The target is an M67 family metallopeptidase from an Acidobacteriota bacterium.

Target sequence: MGKVITIPNEINQDLIRQAEMESPKECCGLLGGNDGLVSSRYPLLNRAAIPETSYFAAPDELFRAIKLMRERGEELIAIYHSHPKTDPYPSRKDLDMAFYAQAVYLIISLKNDASARAFTIVSPKVSEVEIKII

Starting nanobody, numbered sequentially along the chain: QVQLVESGGGLVQPGGSLRLSCAASGSLFKYYNFGWYRQAPGEQRESVASMLYNGATNYADSVKGRFTISRDNAKNTVALQMNSLKPEDTAVYYCHARLVLLGSTLSYWGQGTQVTVSS

A model of the two together, with the target as the first chain:
Amino acid sequence: MGKVITIPNEINQDLIRQAEMESPKECCGLLGGNDGLVSSRYPLLNRAAIPETSYFAAPDELFRAIKLMRERGEELIAIYHSHPKTDPYPSRKDLDMAFYAQAVYLIISLKNDASARAFTIVSPKVSEVEIKII
Amino acid sequence: QVQLVESGGGLVQPGGSLRLSCAASGSLFKYYNFGWYRQAPGEQRESVASMLYNGATNYADSVKGRFTISRDNAKNTVALQMNSLKPEDTAVYYCHARLVLLGSTLSYWGQGTQVTVSS
Repeated sequence: MGKVITIPNEINQDLIRQAEMESPKECCGLLGGNDGLVSSRYPLLNRAAIPETSYFAAPDELFRAIKLMRERGEELIAIYHSHPKTDPYPSRKDLDMAFYAQAVYLIISLKNDASARAFTIVSPKVSEVEIKII
Repeated sequence: QVQLVESGGGLVQPGGSLRLSCAASGSLFKYYNFGWYRQAPGEQRESVASMLYNGATNYADSVKGRFTISRDNAKNTVALQMNSLKPEDTAVYYCHARLVLLGSTLSYWGQGTQVTVSS
């Protein structure tokens, strides 16, 4: 158990609310911060053609989020999306889209009660990252 | 946005060397794929060298063995070492950065730096 991502409770609740409001579509976005501590959520509208099982953020909206993250002095802490009907575990599509070994991928599931898991992915290997809510 | 600033261009004799540098600003430097491209007057811009975020490199056949791309994540810089320069290498050289995130591709170009190989 090496890597930990720390999320303030308020941001965790905002992640869940976003996932619930967008259901049955997947939601997506970025978490910014420093030293594994999340300080900002950057929600992005899912513009995928089949948004119930995939996600896509428009380049200009993504650009604006990254610009703001830089202006706040934040690093990318996690890339997140939701699974409205499936477990909080990477799908085959999620694995194919996980290009960055050093990135943390956070998945929020609404299958039962809201739950979240986080991972690092060096395809095909998936390793869990601990989530600490403060 | 990523801002890319190239430097190191100039006039050099055939057989000489130049080192181009591209300074990048931005919080996501280590995730970018970088490339060097060149364009001579009246020609299409062509890829010269590329380096993926994971360090994998690719080179145009015309420069293999003569040019080397490298990156320094600590300094947020990408370099192109150009050895054994030929008149055919004369062009404006551009730094390019590409990021693929959340299914989307972001692409950024520098302003370019002139390389002239002439006696």

All structures and binding effects described here come from computation, not measurement.

The first step puts methionine in place of the binder's Val100, in CDR3, and predicted binding is flat against the parent, the best design so far. Both side chains rest on the target's Phe99, and the position keeps its backbone hydrogen bond to the target's Tyr100. The extra length finds no new partner, and the starting design remains the parent.

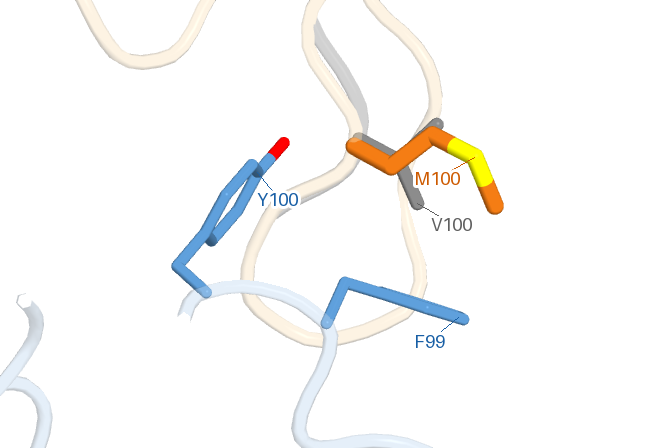
Methionine in place of binder Val100, beside target Phe99 and Tyr100, with the old side chain gray, the new one orange and target residues blue. The close-ups each come from a single predicted structure, whose polar contacts are dashed; the text goes by what most predictions agree on, which may be fewer bonds.

The next variant has tryptophan in place of Val100, valine in place of Leu102 and valine in place of Tyr108, all in CDR3; its predicted affinity falls far below the parent's. No reliable bound structure emerges. In the parent, the binder's Leu102 fits among the target's Gly29, Leu30, Tyr55, Ala57 and Ile79, while Tyr108 lies against the target's Phe63. Shortening both could strip away hydrophobic contact, and tryptophan may crowd the target's Phe99, but these effects cannot be separated. The set is dropped.

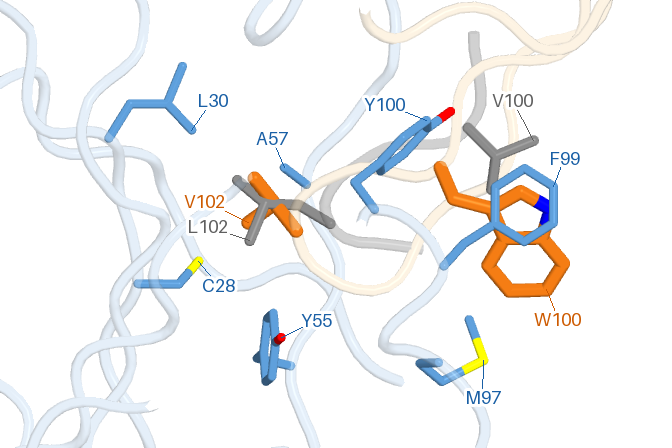
Valine in place of binder Leu102 and tryptophan in place of Val100, with target residues including Leu30, Tyr55, Ala57, Phe99 and Tyr100.

With glutamate in place of Ser107 in CDR3, the binder is predicted to hold the target about as tightly as the parent does. Neither residue makes a lasting contact with the target, so the new charge probably faces solvent. Serine stays.

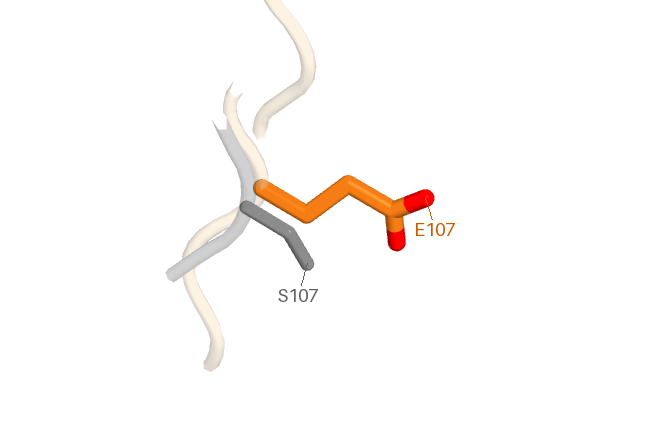
Glutamate in place of binder Ser107, with no target residue near enough to draw.

With phenylalanine in place of Tyr53 in CDR2 and glutamate in place of Val100, the binder likely ranks alongside the parent. The ring at 53 still lies on the target's Phe99 and Tyr100, although removing its hydroxyl ends a hydrogen bond to the Phe99 backbone. Glutamate preserves valine's packing and backbone bond. The hydroxyl thus seems dispensable, and binder position 100 seems to accept even a charge. Neither substitution is kept.

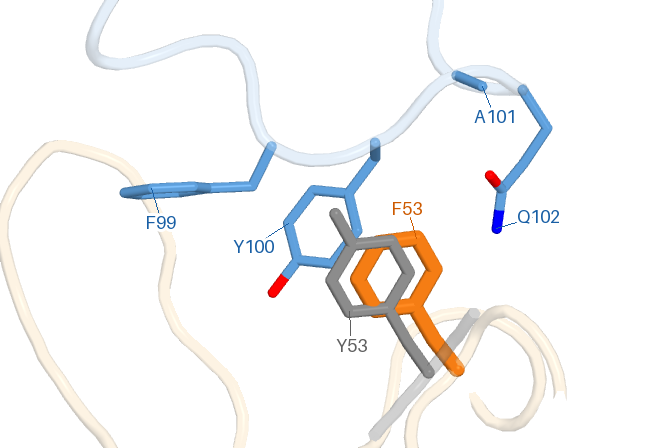
Phenylalanine in place of binder Tyr53, near target Phe99, Tyr100, Ala101 and Gln102.

The model suggests that arginine in place of Lys30 in CDR1, with proline in place of Leu102 and valine in place of Leu106, severely hinders recognition of the target. The complex cannot be modelled with confidence. The binder's Lys30 only grazes the target's Gln102 in the parent, so the CDR3 changes are the likelier causes. Proline lacks leucine's reach and could disrupt the backbone-to-backbone hydrogen bond from position 102 to the target's Ala57. Valine at 106 may fall short of the target's Pro59 and Leu62. The parent stands.

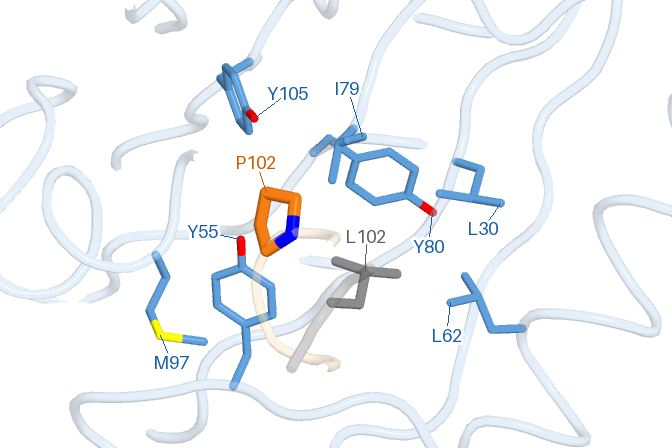
Proline in place of binder Leu102, with target residues including Leu30, Tyr55, Leu62 and Ile79.

A variant with phenylalanine in place of Tyr31 in CDR1 and proline in place of Val100 is predicted to bind far more weakly than the parent. It too lacks a credible bound arrangement. The binder's Tyr31 normally sits against the target's Leu76, Tyr100 and Gln102, and phenylalanine retains that ring. Proline is the more drastic change: it removes an amide hydrogen and constrains the backbone just where the binder hydrogen-bonds to the target's Tyr100. That makes it the main suspect, and both are discarded.

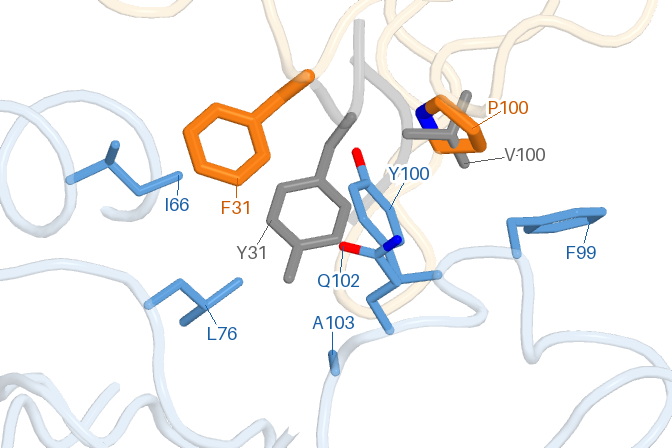
Phenylalanine in place of binder Tyr31 and proline in place of Val100, with target residues including Leu76, Phe99, Tyr100 and Gln102.

Glycine in place of Thr105 in CDR3 takes predicted binding down from the parent's level. Either residue merely brushes the target's Pro59, and the binder's Leu101 even gains contact with the target's Tyr100, so the contacts do not explain the loss. Glycine may leave the loop too flexible. Threonine is retained.

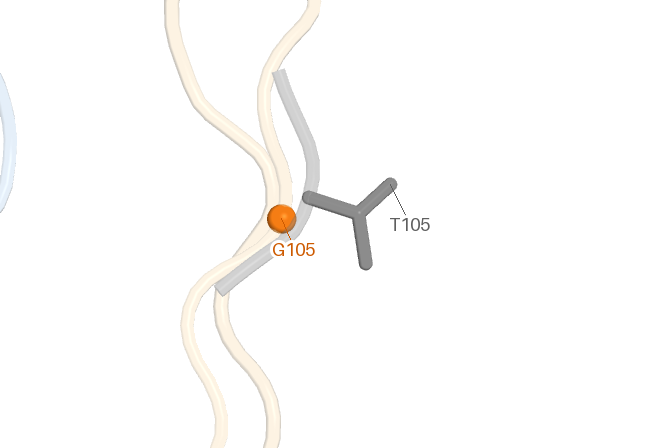
Glycine in place of binder Thr105, with no target residue close enough to be shown.

The following step brings methionine in place of Leu102 and tryptophan in place of Tyr108; predicted affinity increases relative to the parent. Methionine keeps leucine's contacts, including the backbone bond to the target's Ala57, and extends to the target's Cys28, Leu44 and Leu62. A longer, unbranched chain plausibly fills this largely hydrophobic pocket better. Tryptophan takes over tyrosine's place on the target's Phe63. Elsewhere, the binder's Ser27 gains hydrogen bonds to the backbone of the target's Arg70 and Glu74, while the binder's Gln1 leaves Phe63. This step cannot divide the credit, and the pair goes forward as the new parent.

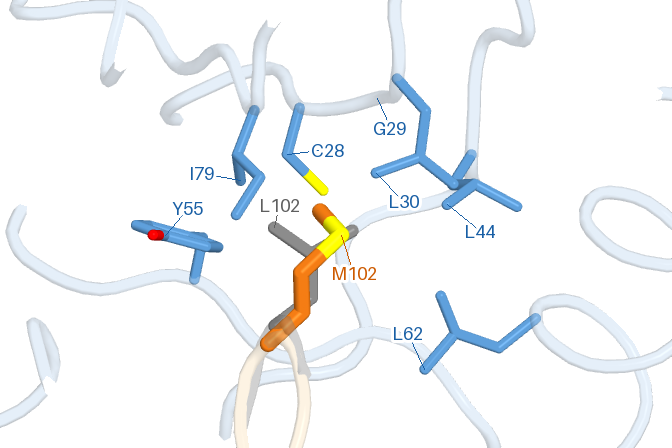
Methionine in place of binder Leu102, among target Cys28, Gly29, Leu30, Leu44, Tyr55, Leu62 and Ile79.

With leucine in place of Lys30 and phenylalanine in place of Tyr31, the binder is expected to hold the target less tightly than this parent. Lysine now lies along the target's Gln102, a contact leucine does not maintain. Phenylalanine keeps the target's Leu76, Tyr100 and Gln102 but loses Ala103, and the binder's Ser27 gives up its bond to Arg70. Either substitution could be responsible, and neither is kept. Since this complex still forms in the model, proline at 100 looks more likely to have caused the earlier collapse.

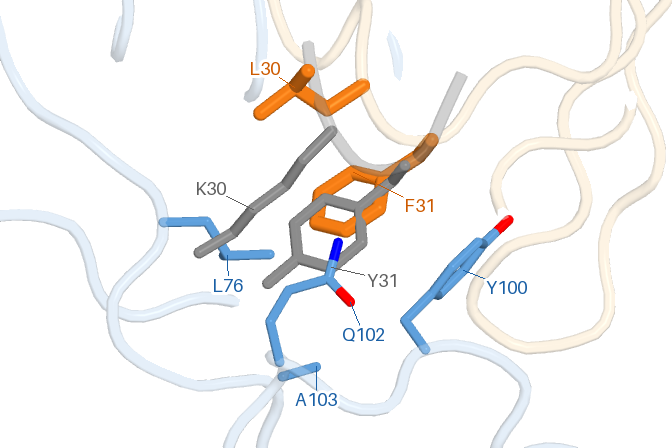
Phenylalanine in place of binder Tyr31 and leucine in place of Lys30, near target Leu76, Tyr100, Gln102 and Ala103.

Given glutamate in place of Tyr31, phenylalanine in place of Tyr53 and serine in place of Leu106, the binder likely ranks far below the parent. No dependable complex is predicted. Phenylalanine at 53 was tolerated earlier, which points toward the other two. Glutamate replaces a ring with a charge beside the target's Leu76 and Tyr100, and serine removes the hydrophobic cover over the target's Pro59, Leu62 and Phe63. The parent is unchanged.

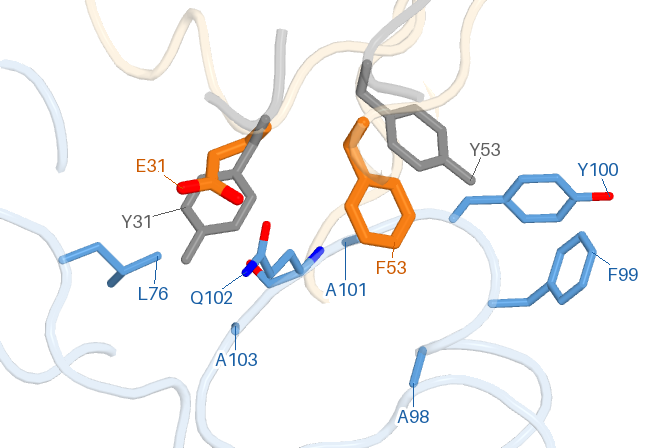
Phenylalanine in place of binder Tyr53 and glutamate in place of Tyr31, with target residues including Leu76, Phe99, Tyr100 and Gln102.

The model suggests that phenylalanine in place of Leu28, in CDR1, enhances recognition of the target. Leucine contacts the target's Ile66 and Leu76; the ring keeps both and also reaches Met69. Broader coverage of this nonpolar patch apparently outweighs the loss of the hydrogen bond from the binder's Ser27 to the target's Arg70. The substitution is carried into the parent.

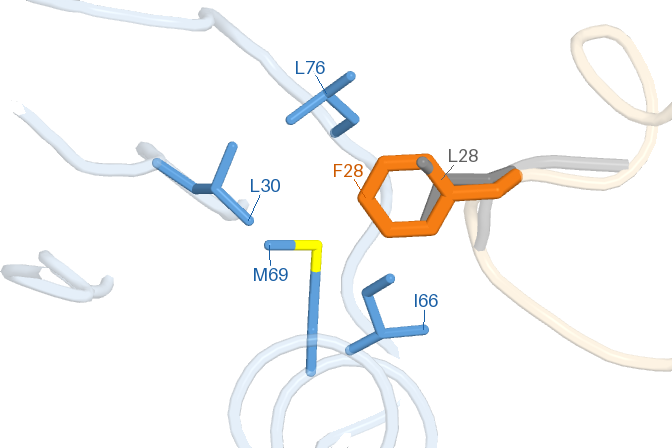
Phenylalanine in place of binder Leu28, near target Leu30, Ile66, Met69 and Leu76.

A variant with asparagine in place of Tyr31 and alanine in place of Leu101 is the weaker predicted binder when set against the parent. Asparagine trades all of tyrosine's packing for a hydrogen bond to the backbone of the target's Gln102. Alanine retains the target's Leu62 but no longer reaches Leu30 or Ile79. The surrounding contacts shift too: the binder's Tyr53 and Val100 leave the target's Phe99, while its Asn33 and Leu52 engage the target's Tyr100. These new contacts seem a poor exchange for the lost hydrophobic bulk, and the variant is set aside.

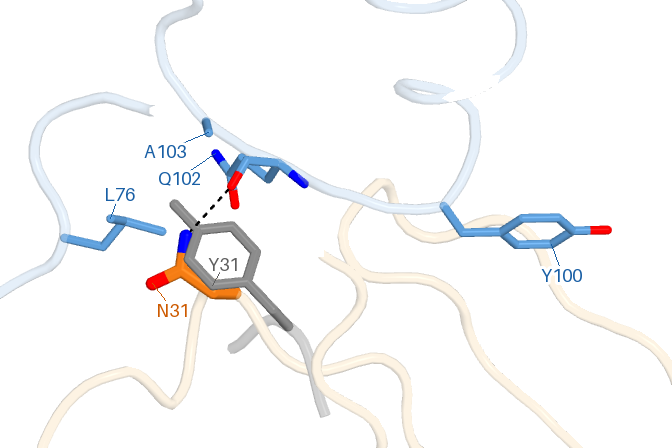
Asparagine in place of binder Tyr31, beside target Leu76, Tyr100, Gln102 and Ala103.

Methionine in place of Val100, tried again on the current parent, leaves predicted binding level. Packing on the target's Phe99 and the backbone bond to its Tyr100 persist as before. Valine stays in the parent.

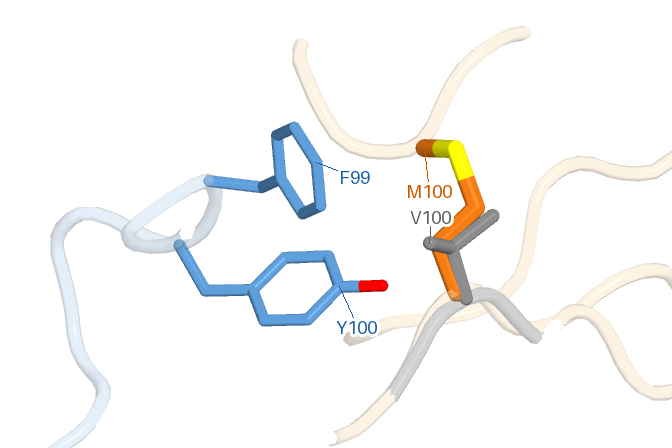
Methionine in place of binder Val100, next to target Phe99 and Tyr100.

The next variant restores leucine in place of Met102; its predicted affinity decreases relative to the parent. The backbone bond to the target's Ala57 survives, but contact with the target's Cys28, Leu44 and Leu62 disappears. This reversal isolates position 102 and supports the idea that methionine's reach contributed to the earlier paired gain. Methionine is retained.

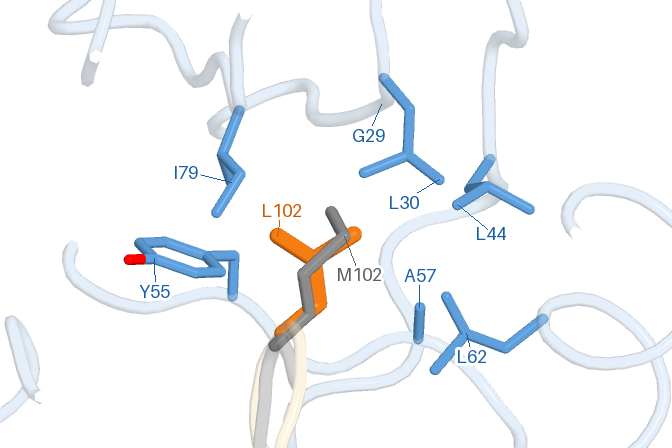
Leucine in place of binder Met102, among target residues including Leu30, Leu44, Tyr55, Leu62 and Ile79.

With glycine in place of Trp108, the binder is predicted to bind less tightly than the parent. Position 108 loses its hold on the target's Phe63, and the binder's Tyr31 slips from the target's Ala103. A ring here appears useful, although the comparison does not show that tryptophan beats the original tyrosine. Tryptophan stays.

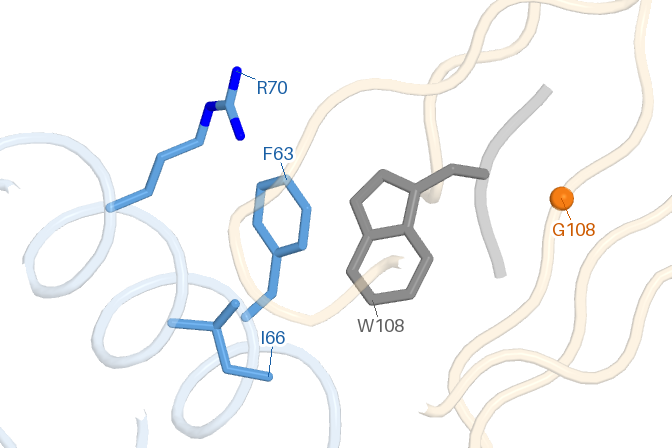
Glycine in place of binder Trp108, near target Phe63, Ile66 and Arg70.

With serine in place of Asn33 in CDR1, methionine in place of Val100 and threonine in place of Ser107, the binder likely ranks above the parent. Position 33 has no steady target contact before or after, methionine repeats valine's contacts, and threonine only skims the target's Phe63. Elsewhere, the binder's Gln1 and Lys30 gain backbone hydrogen bonds to the target's Arg70 and Gln102, respectively, and its Leu99 meets the target's Tyr100. The binder's Tyr53 loses its hydrogen bond, and Met102 leaves the target's Leu62. Methionine alone was neutral twice, so the gain may reflect a subtle resettling of the loops, with no single substitution clearly responsible. All three are kept.

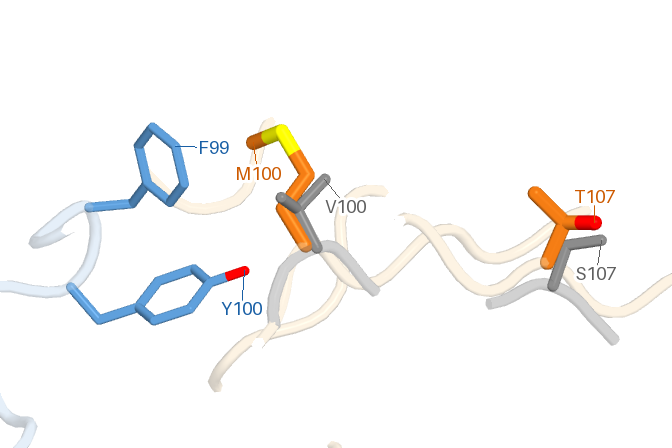
Methionine in place of binder Val100 and threonine in place of Ser107, with target Phe99 and Tyr100.

This is the best design overall. It carries Phe28, Ser33, Met100, Met102, Thr107 and Trp108, and is predicted to bind far better than the starting nanobody, through a confidently modelled interface.

Final sequence: QVQLVESGGGLVQPGGSLRLSCAASGSFFKYYSFGWYRQAPGEQRESVASMLYNGATNYADSVKGRFTISRDNAKNTVALQMNSLKPEDTAVYYCHARLMLMGSTLTWWGQGTQVTVSS

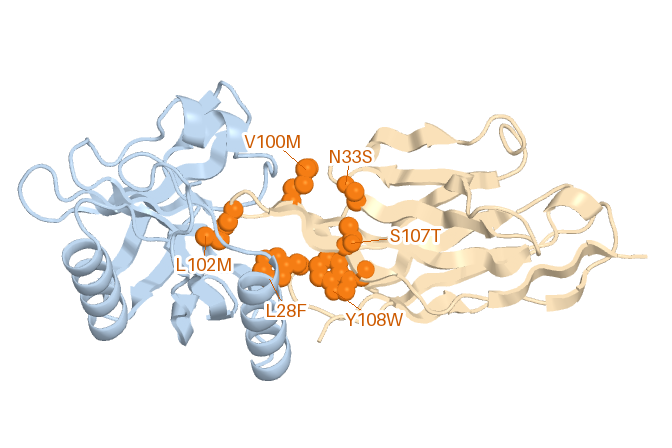
The whole final complex, with the target pale blue, the binder pale orange and side chains that differ from the start as orange spheres.

The predictions favor a binder that covers this target's hydrophobic surfaces generously. The clearest preferences are methionine at binder position 102, reaching into the pocket around the target's Leu30, Leu44, Tyr55 and Ile79, and phenylalanine at 28, spanning the target's Ile66, Met69 and Leu76. An aromatic side chain at 108 suits the target's Phe63. Combined substitutions give less direct support for binder leucines at 101 and 106, around the target's Leu62, and for the binder's Lys30 and Tyr31 beside the target's Gln102. Binder position 53 can be tyrosine or phenylalanine, 100 accepts valine, methionine or glutamate, and 107 has room for varied polar residues. The predictions argue against glycine at 105 or 108, against small or polar replacements at the hydrophobic anchors, and probably against proline at 100 or 102, where the binder's backbone bonds to the target's Tyr100 and Ala57.